# A helical minibinder against a DUF7352 protein

The surface this binder covers joins strands near the target's amino terminus, a neighbouring loop and a stretch near its carboxyl terminus, mixing hydrophobic side chains, charges and accessible backbone. The target is a DUF7352 domain-containing protein from Halomonadaceae, and the binder is an 81-residue, three-helix miniprotein.

Target sequence: MKTILKYRLDASGNDTSLTLTDGFRVVRTEYIPAEKRVHLWVEVPLKAGTPETRVDFRVIASGQPIGDDFGYVGTALDTHAPEAYHVFNRVAEQVAQSSGGDHLVRVA

Starting binder: NISDDELEDIRAFLYRVLRQARVNPSVLYSLKQLLRNLFGIDDDDVDEDLDSDARIRRAYNRVKARVERNAAILRARARAQ

Predicted complex (target, then binder):
């Protein structure tokens, strides 16, 4: 089973850190001028026990630099201006397999 | 009908999304749509402040209980067919 989750990213040059399930796929980006944010639609598997990955997303305008450690994800066009916002990501860390919430018992 | 394996996947997914909502609340819209579509759940248990591990666990336990209750109703209807 899989679904699509929607996330918001800032278009301010700061990183947005998301924890995503391995096998995730970004399927769409869109820039929302009133929010000054990029919306990100991500297909994710629901399979329990799938490892998670911490991913940093960064948004840059055309001509802005980005480090070689970032990979391209997609471009969100501003339909109200001749601007484009490009989404890049970088894996920050692998997270251990998520147990279901039923296994998150406080010991103390 | 939802299988036991699918129900386990949904419970794990529910917890993951509630954790994510602490830092990115927009993900809750997608979760609410999933719960409505699969279980007919249409309430605001996922709309509380999720700013601590204790609050996330309380929200998880409430929504999990509704998922399990509604899954049992759906299974009982399928057996009656």

Every structure and outcome here is computed rather than measured. Each variant carries replacements in the binder and is compared with the reference, the best design so far.

## 1. Y15H/S26G/L38M

Binder Tyr15 rests against target Gly101 and Leu104, Ser26 hydrogen-bonds to the Lys6 backbone and touches Arg8, and Leu38 grazes Met1. How does Y15H/S26G/L38M affect binding strength?

Predicted strength falls sharply. No reliable complex emerges, and this variant alone cannot tell us which replacement is responsible.

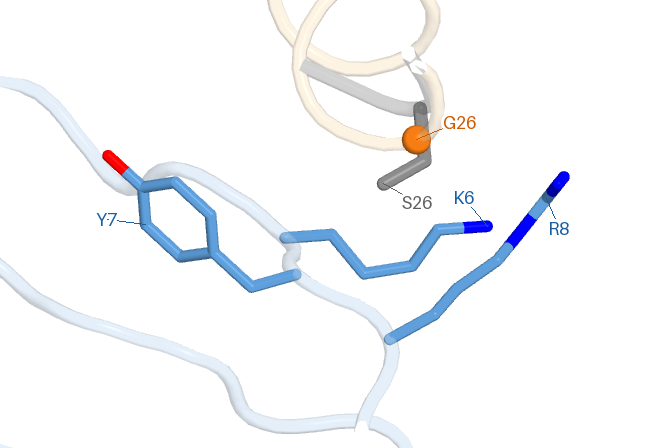
S26G beside target Lys6, Tyr7 and Arg8, with the old side chain gray, the new one orange and target residues blue. Throughout, dashed lines are the polar contacts of just the one model drawn; the description keeps to bonds found in a majority of the models.

## 2. R16T

Arg16, in the binder's first helix, lies against target Glu52 and Ser98. Is R16T a favourable change?

No, it is predicted to be strongly unfavourable, leaving the binder's placement uncertain. Short, neutral threonine probably cannot match arginine's reach toward acidic Glu52.

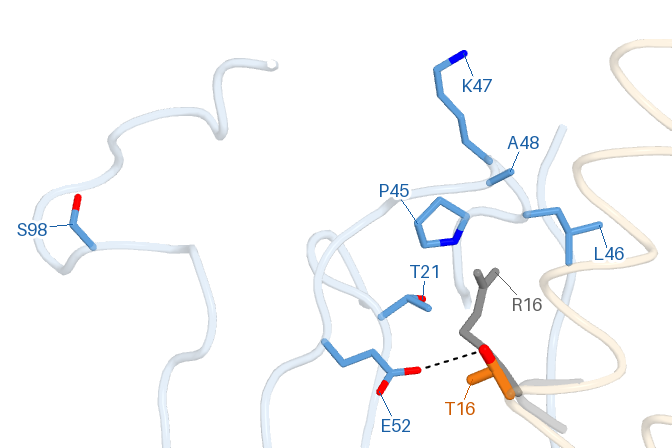
R16T with target residues including Glu52 and Ser98.

## 3. D9L

Earlier in that helix, Asp9 touches target Leu46 and Lys47 and hydrogen-bonds to the Ala48 backbone. Does D9L make the binder stickier?

No, it is modelled as far less sticky, with no dependable docking. Leucine's side chain cannot hydrogen-bond, so this loop may need a polar partner.

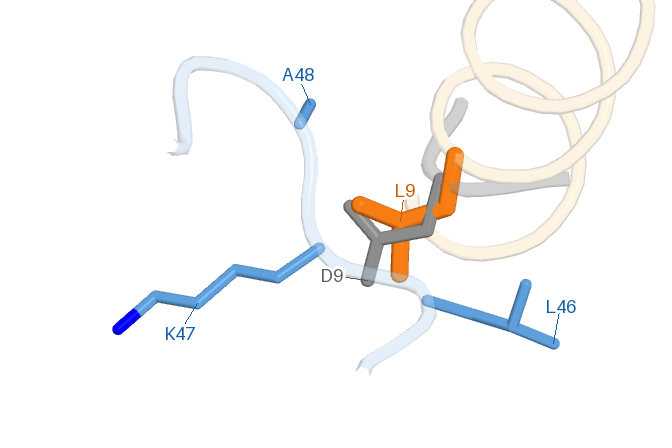
D9L beside target Leu46, Lys47 and Ala48.

## 4. E6K/Q20P/Y60W

Binder Glu6 touches target Met1, Gln20 hydrogen-bonds to Tyr7 and the Thr19 backbone, and Tyr60 touches Gly101 and hydrogen-bonds to Asp102. Would binding suffer with E6K/Q20P/Y60W?

No, predicted binding holds about steady, and the reference stays. The new lysine still touches Met1, while the proline and tryptophan make no lasting target contact. The binder shifts, losing Arg11's salt bridge to target Asp102, but Arg16 gains contacts with target Thr21 and the Lys47 backbone, which may compensate.

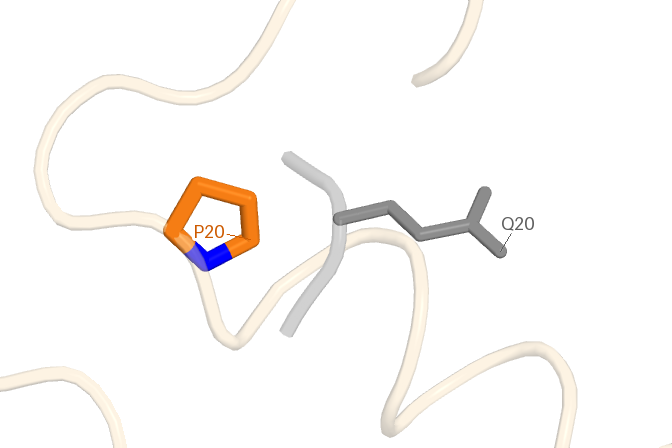
Q20P, with the old binder laid onto the new pose and no target residue close enough to draw.

## 5. S26G

Ser26, in the binder's second helix, meets the target's Lys6 backbone and Arg8. What does S26G alone do to binding strength?

Computed strength is essentially unchanged, and the reference stays. Glycine only brushes those residues, so serine's hydrogen bond seems dispensable. The first variant's loss therefore probably involves Y15H or L38M.

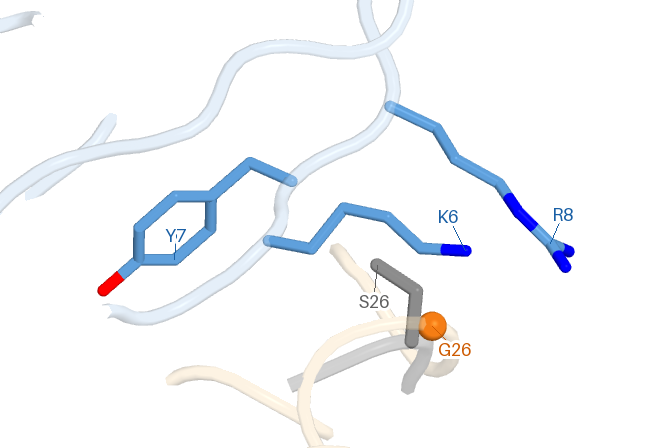
S26G next to target Lys6, Tyr7 and Arg8.

## 6. R16K/S26E/L34Q

Binder Arg16 touches target Glu52 and Ser98, Ser26 meets Lys6 and Arg8, and Leu34 lightly contacts Thr3 and Leu46. Is R16K/S26E/L34Q favourable?

No, the prediction is heavily unfavourable and yields no trustworthy pose. Lysine keeps the charge but lacks arginine's broad hydrogen-bonding tip, while glutamine could disturb the binder's hydrophobic packing. The three effects cannot be separated.

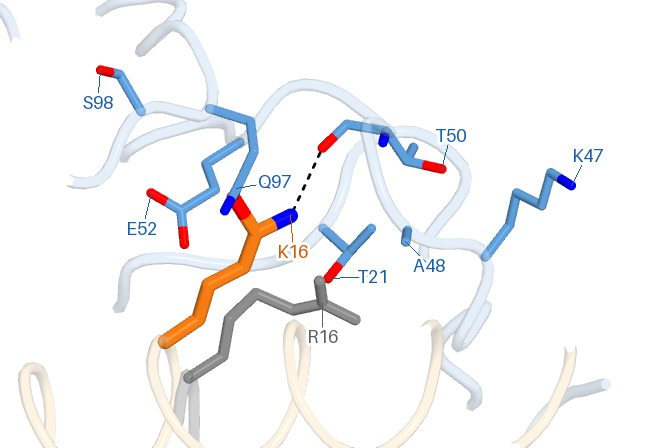
R16K with target residues including Thr50, Glu52 and Ser98.

## 7. R57I

Arg57, in the binder's third helix, only skims target Gly101 and Leu104. Does R57I give a stickier binder?

No, it is expected to be much less sticky, with no convincing complex. Such faint contacts do not explain the loss, though branched isoleucine may suit the helix less well.

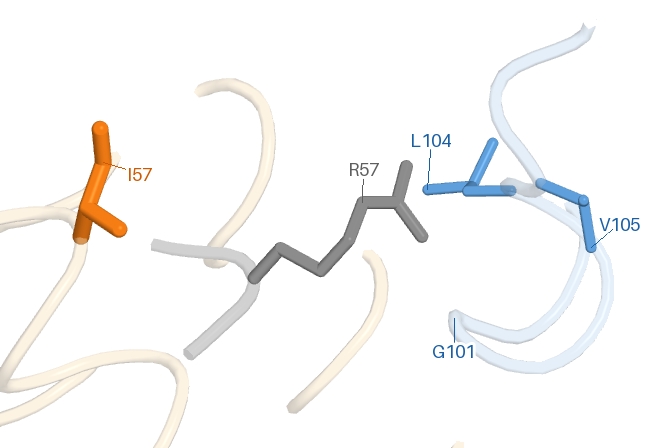
R57I laid onto the reference pose, near target Gly101, Leu104 and Val105.

## 8. Y60K

Binder Tyr60 rests on target Gly101 and hydrogen-bonds to Asp102. Would Y60K harm binding?

Yes, predicted binding suffers badly, and the docking becomes unreliable. The tryptophan variant gave up these contacts without an overall penalty, so an aromatic ring may matter more, perhaps by supporting the binder's fold.

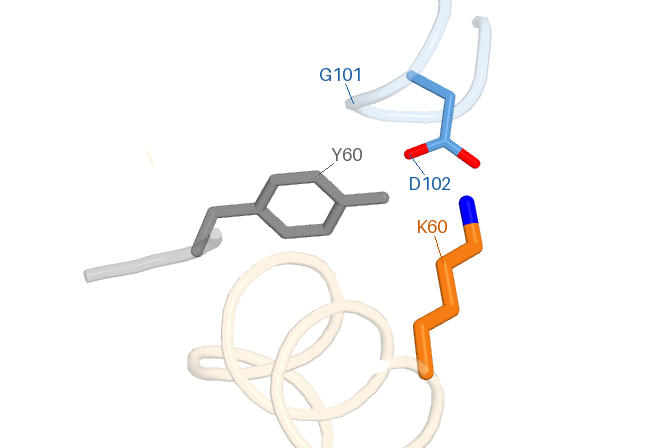
Y60K laid onto the reference pose, beside target Gly101 and Asp102.

## 9. R11I/F13W/Y15L

Binder Arg11 forms a salt bridge with target Asp102, Phe13 nestles among Thr3, Leu5, Val44 and Leu46, and Tyr15 touches Gly101 and Leu104. How does R11I/F13W/Y15L change binding strength?

Modelled strength drops steeply, and no secure pose remains. Tryptophan may overfill the largely hydrophobic patch, but the other replacements could equally be responsible.

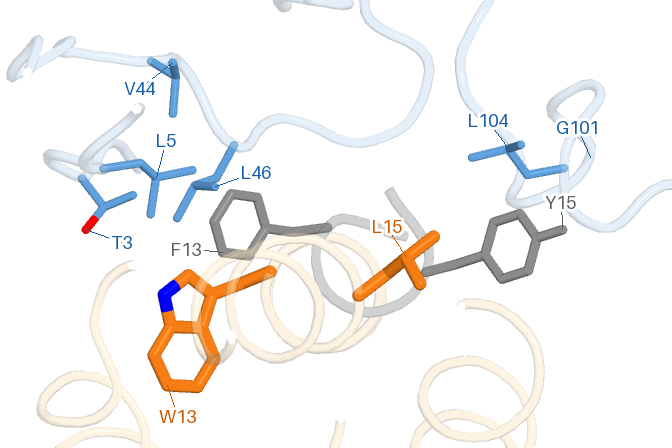
F13W and Y15L with target Thr3, Leu5, Val44, Leu46, Gly101 and Leu104.

## 10. D9I

Binder Asp9 sits against target Leu46 and Lys47, bonded to the Ala48 backbone. Is D9I a helpful replacement?

No, it is computed to be very unfavourable, without a credible complex. Two differently shaped hydrophobic residues now give the same result, suggesting that aspartate's carboxylate is what counts.

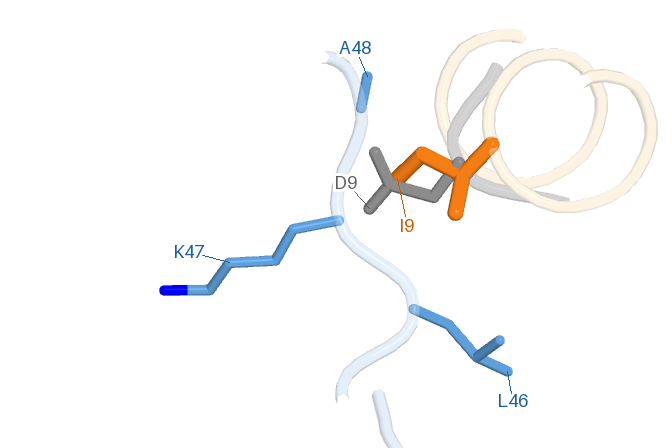
D9I beside target Leu46, Lys47 and Ala48.

## 11. Y15N

Binder Tyr15 leans on target Gly101 and Leu104. Does Y15N alone make the binder stickier?

No, predicted stickiness is far lower, and the pose is unresolved. Every variant with a smaller residue here has fared poorly, so tyrosine's bulk may support packing, against the target or within the binder.

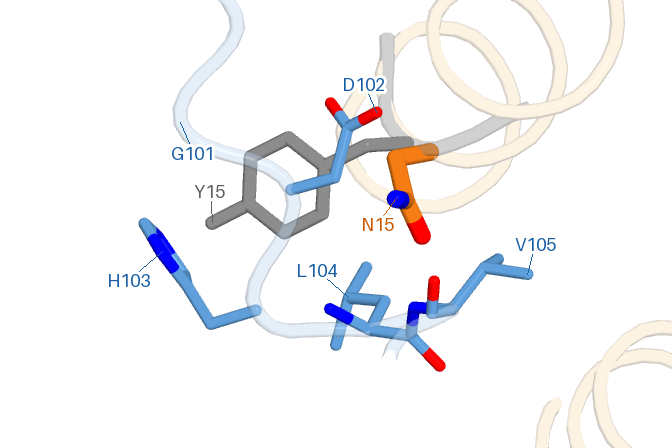
Y15N near the target stretch from Gly101 to Val105.

## 12. Q20R

Gln20, late in the binder's first helix, hydrogen-bonds to target Tyr7 and the Thr19 backbone. Would binding suffer with Q20R?

No, predicted binding improves, and this variant becomes the reference. Arginine keeps the Thr19 bond, lies against Leu20, hydrogen-bonds to Thr21 and forms a salt bridge with Glu52. Its reach and charge apparently outweigh the loss of binder Arg11's bridge to Asp102 and Tyr15's contacts with Gly101 and Leu104.

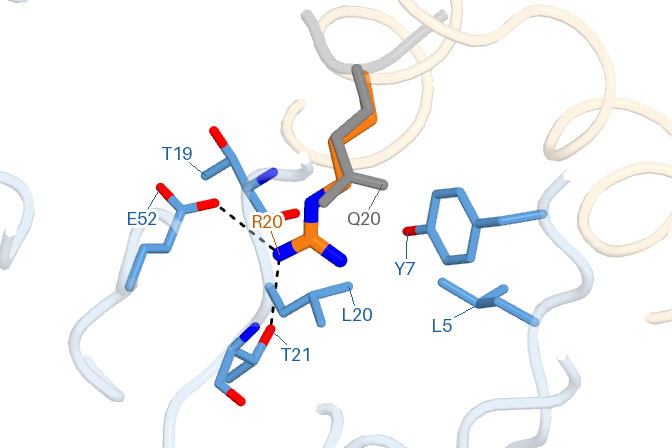
Q20R among target Tyr7, Thr19, Leu20, Thr21 and Glu52.

## 13. R20E

Binder Arg20 now engages target Thr19, Leu20, Thr21 and Glu52. What is the impact of R20E on binding strength?

Computed strength decreases greatly. Glutamate touches only Tyr7, the binder shifts, and its Arg16 also loses a salt bridge to Glu52. Repulsion from that target glutamate is a likely cause.

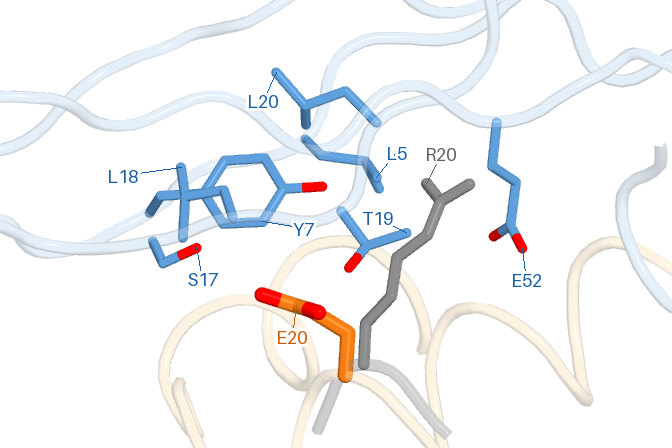
R20E with target residues including Tyr7, Thr19 and Glu52.

## 14. S30D

Ser30, in the binder's second helix, touches target Leu5 and hydrogen-bonds to the Lys6 backbone. Is S30D favourable?

Yes, it is predicted to be favourable and joins Q20R in the reference. Aspartate keeps both contacts, while binder Ser26 trades its backbone bond from target Arg8 to Lys6. The contacts do not clearly explain the gain, though a carboxylate may suit this positively charged strand.

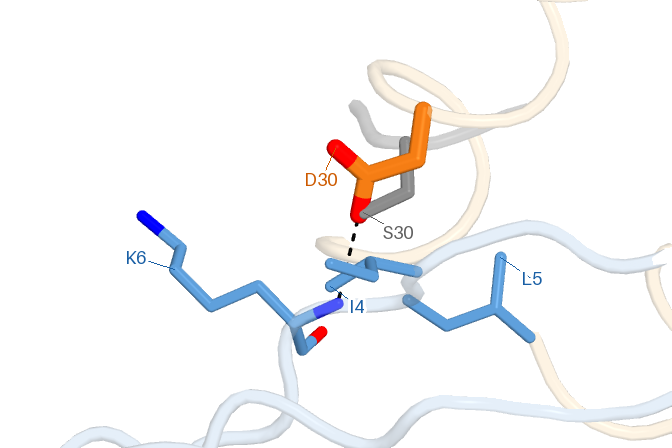
S30D beside target Ile4, Leu5 and Lys6.

## 15. N61E

Asn61, in the binder's third helix, has no persistent target contact. Does N61E make the binder stickier?

No, it is modelled as about equally sticky, and the reference stays. Glutamate also stays clear of the target, which probably explains the indifference.

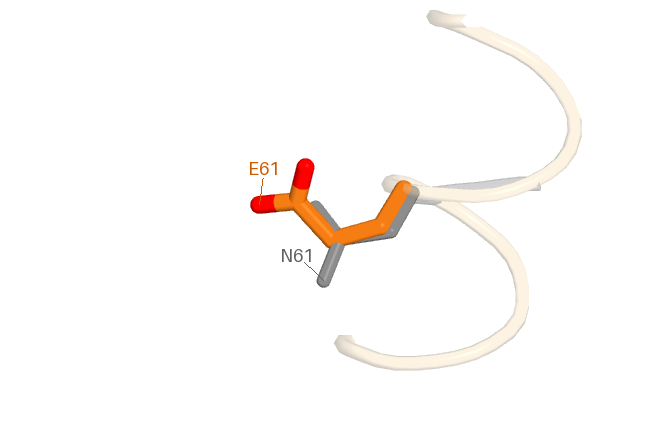
N61E, with no target residue near enough to draw.

## 16. A12V/N24Q/N61E

Binder Ala12 touches target Ala48, the loop residue Asn24 rests against Tyr7, and Asn61 makes no lasting contact. Would A12V/N24Q/N61E hurt binding?

No, binding is predicted to improve, and all three replacements enter the reference. Valine still touches Ala48, while the longer glutamine keeps Tyr7, reaches Leu18 and hydrogen-bonds to the Arg8 backbone. Since N61E alone was neutral, the other two are likelier contributors, but neither is isolated.

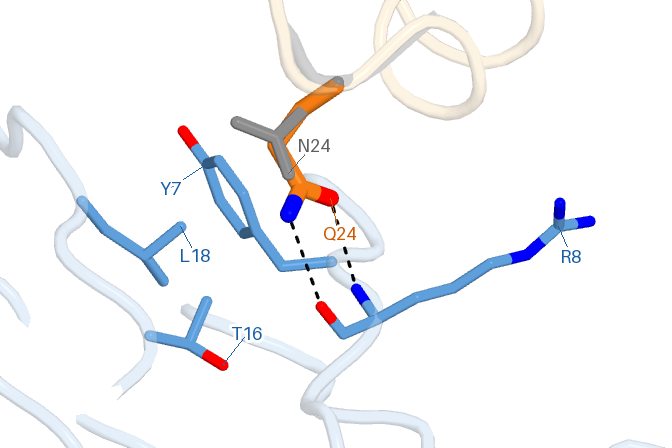
N24Q, with the old binder laid onto the new pose, near target Tyr7, Arg8, Thr16 and Leu18.

## 17. R16H/Q24N/S26N

Binder Arg16 now pairs with target Glu52 and bonds to the Thr50 backbone, Gln24 meets Tyr7, Arg8 and Leu18, and Ser26 bonds to the Lys6 backbone. How does R16H/Q24N/S26N affect binding strength?

Expected strength plunges, leaving no dependable complex. Losing arginine is the leading suspect, since R16T alone was damaging, although the other replacements may contribute.

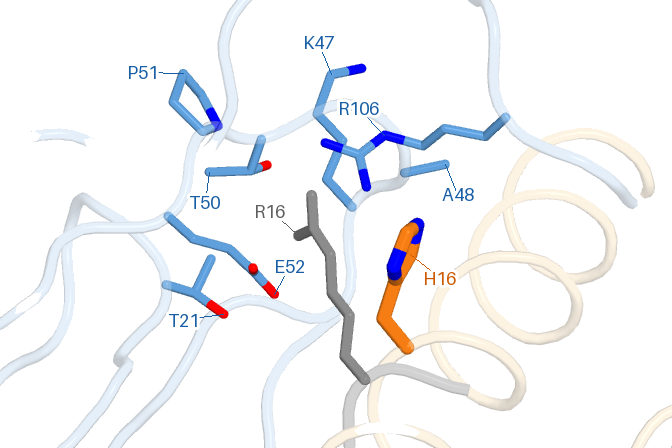
R16H with target residues including Thr50, Pro51 and Glu52.

## 18. D9L

Binder Asp9 still touches target Leu46 and Lys47 and bonds to the Ala48 backbone. Is D9L favourable in the present reference?

No, it is again predicted to be severely unfavourable, with uncertain docking. The gains elsewhere apparently cannot make up for this polar anchor.

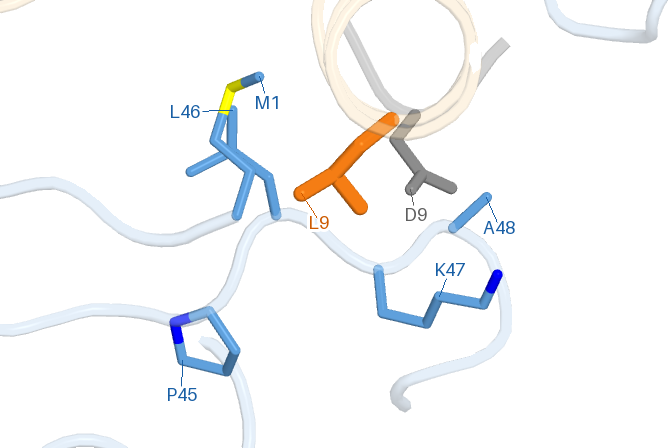
D9L laid onto the reference pose, near target Leu46, Lys47 and Ala48.

## 19. K64E

Lys64, in the binder's third helix, began paired with target Asp102 but has no stable target contact now. Does K64E make the binder stickier?

No, it is computed to be far less sticky. Glutamate makes no lasting contact either, yet binder Phe13 loses target Thr3, and Arg20 loses Tyr7 and Leu20. Local contacts do not explain this, though the charge reversal might act at a distance.

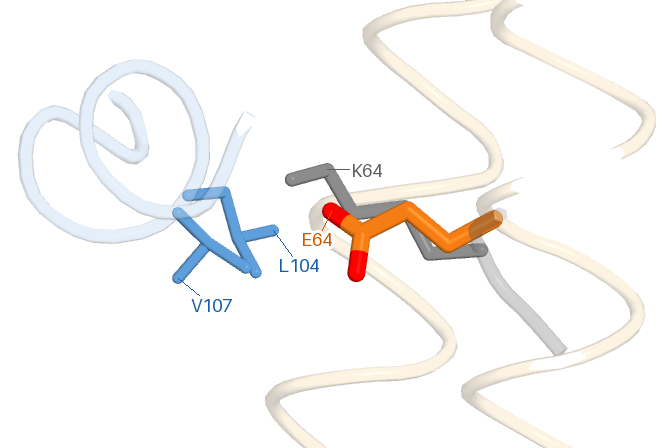
K64E near target Leu104 and Val107.

## What this target wants from a binder

The best design is variant 16, which differs from the start by A12V/Q20R/N24Q/S30D/N61E. Its modelled interface is confident, and its predicted binding is far better than the start's.

Final binder: NISDDELEDIRVFLYRVLRRARVQPSVLYDLKQLLRNLFGIDDDDVDEDLDSDARIRRAYERVKARVERNAAILRARARAQ

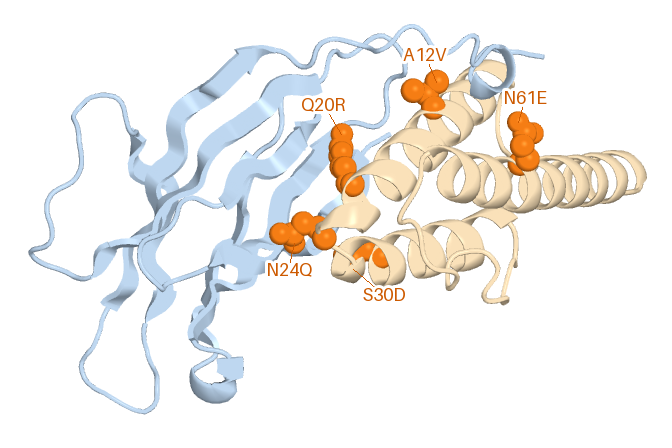
The final complex, with the target pale blue, the binder pale orange and side chains that differ from the start as orange spheres.

The predictions favour arginines at binder positions 16 and 20, both paired with target Glu52, and aspartate at 9 against the Leu46–Ala48 loop. Phe13 covers the patch formed by target Thr3, Leu5, Val44 and Leu46, although it was never replaced alone. Along the target's first strand, they favour hydrogen-bond partners for the backbone: aspartate at 30 and, less certainly, glutamine at 24. Large aromatics seem preferred at 15 and 60, whose tyrosines end up against target Val105.

Position 26 tolerates glycine, and 61 tolerates glutamate. The predictions argue against hydrophobic residues at 9, smaller residues at 15, giving up Arg16 and placing an acid at 20. They also warn against R57I, Y60K and K64E, a reminder that even residues with little target contact, such as Arg57 and Lys64, can matter.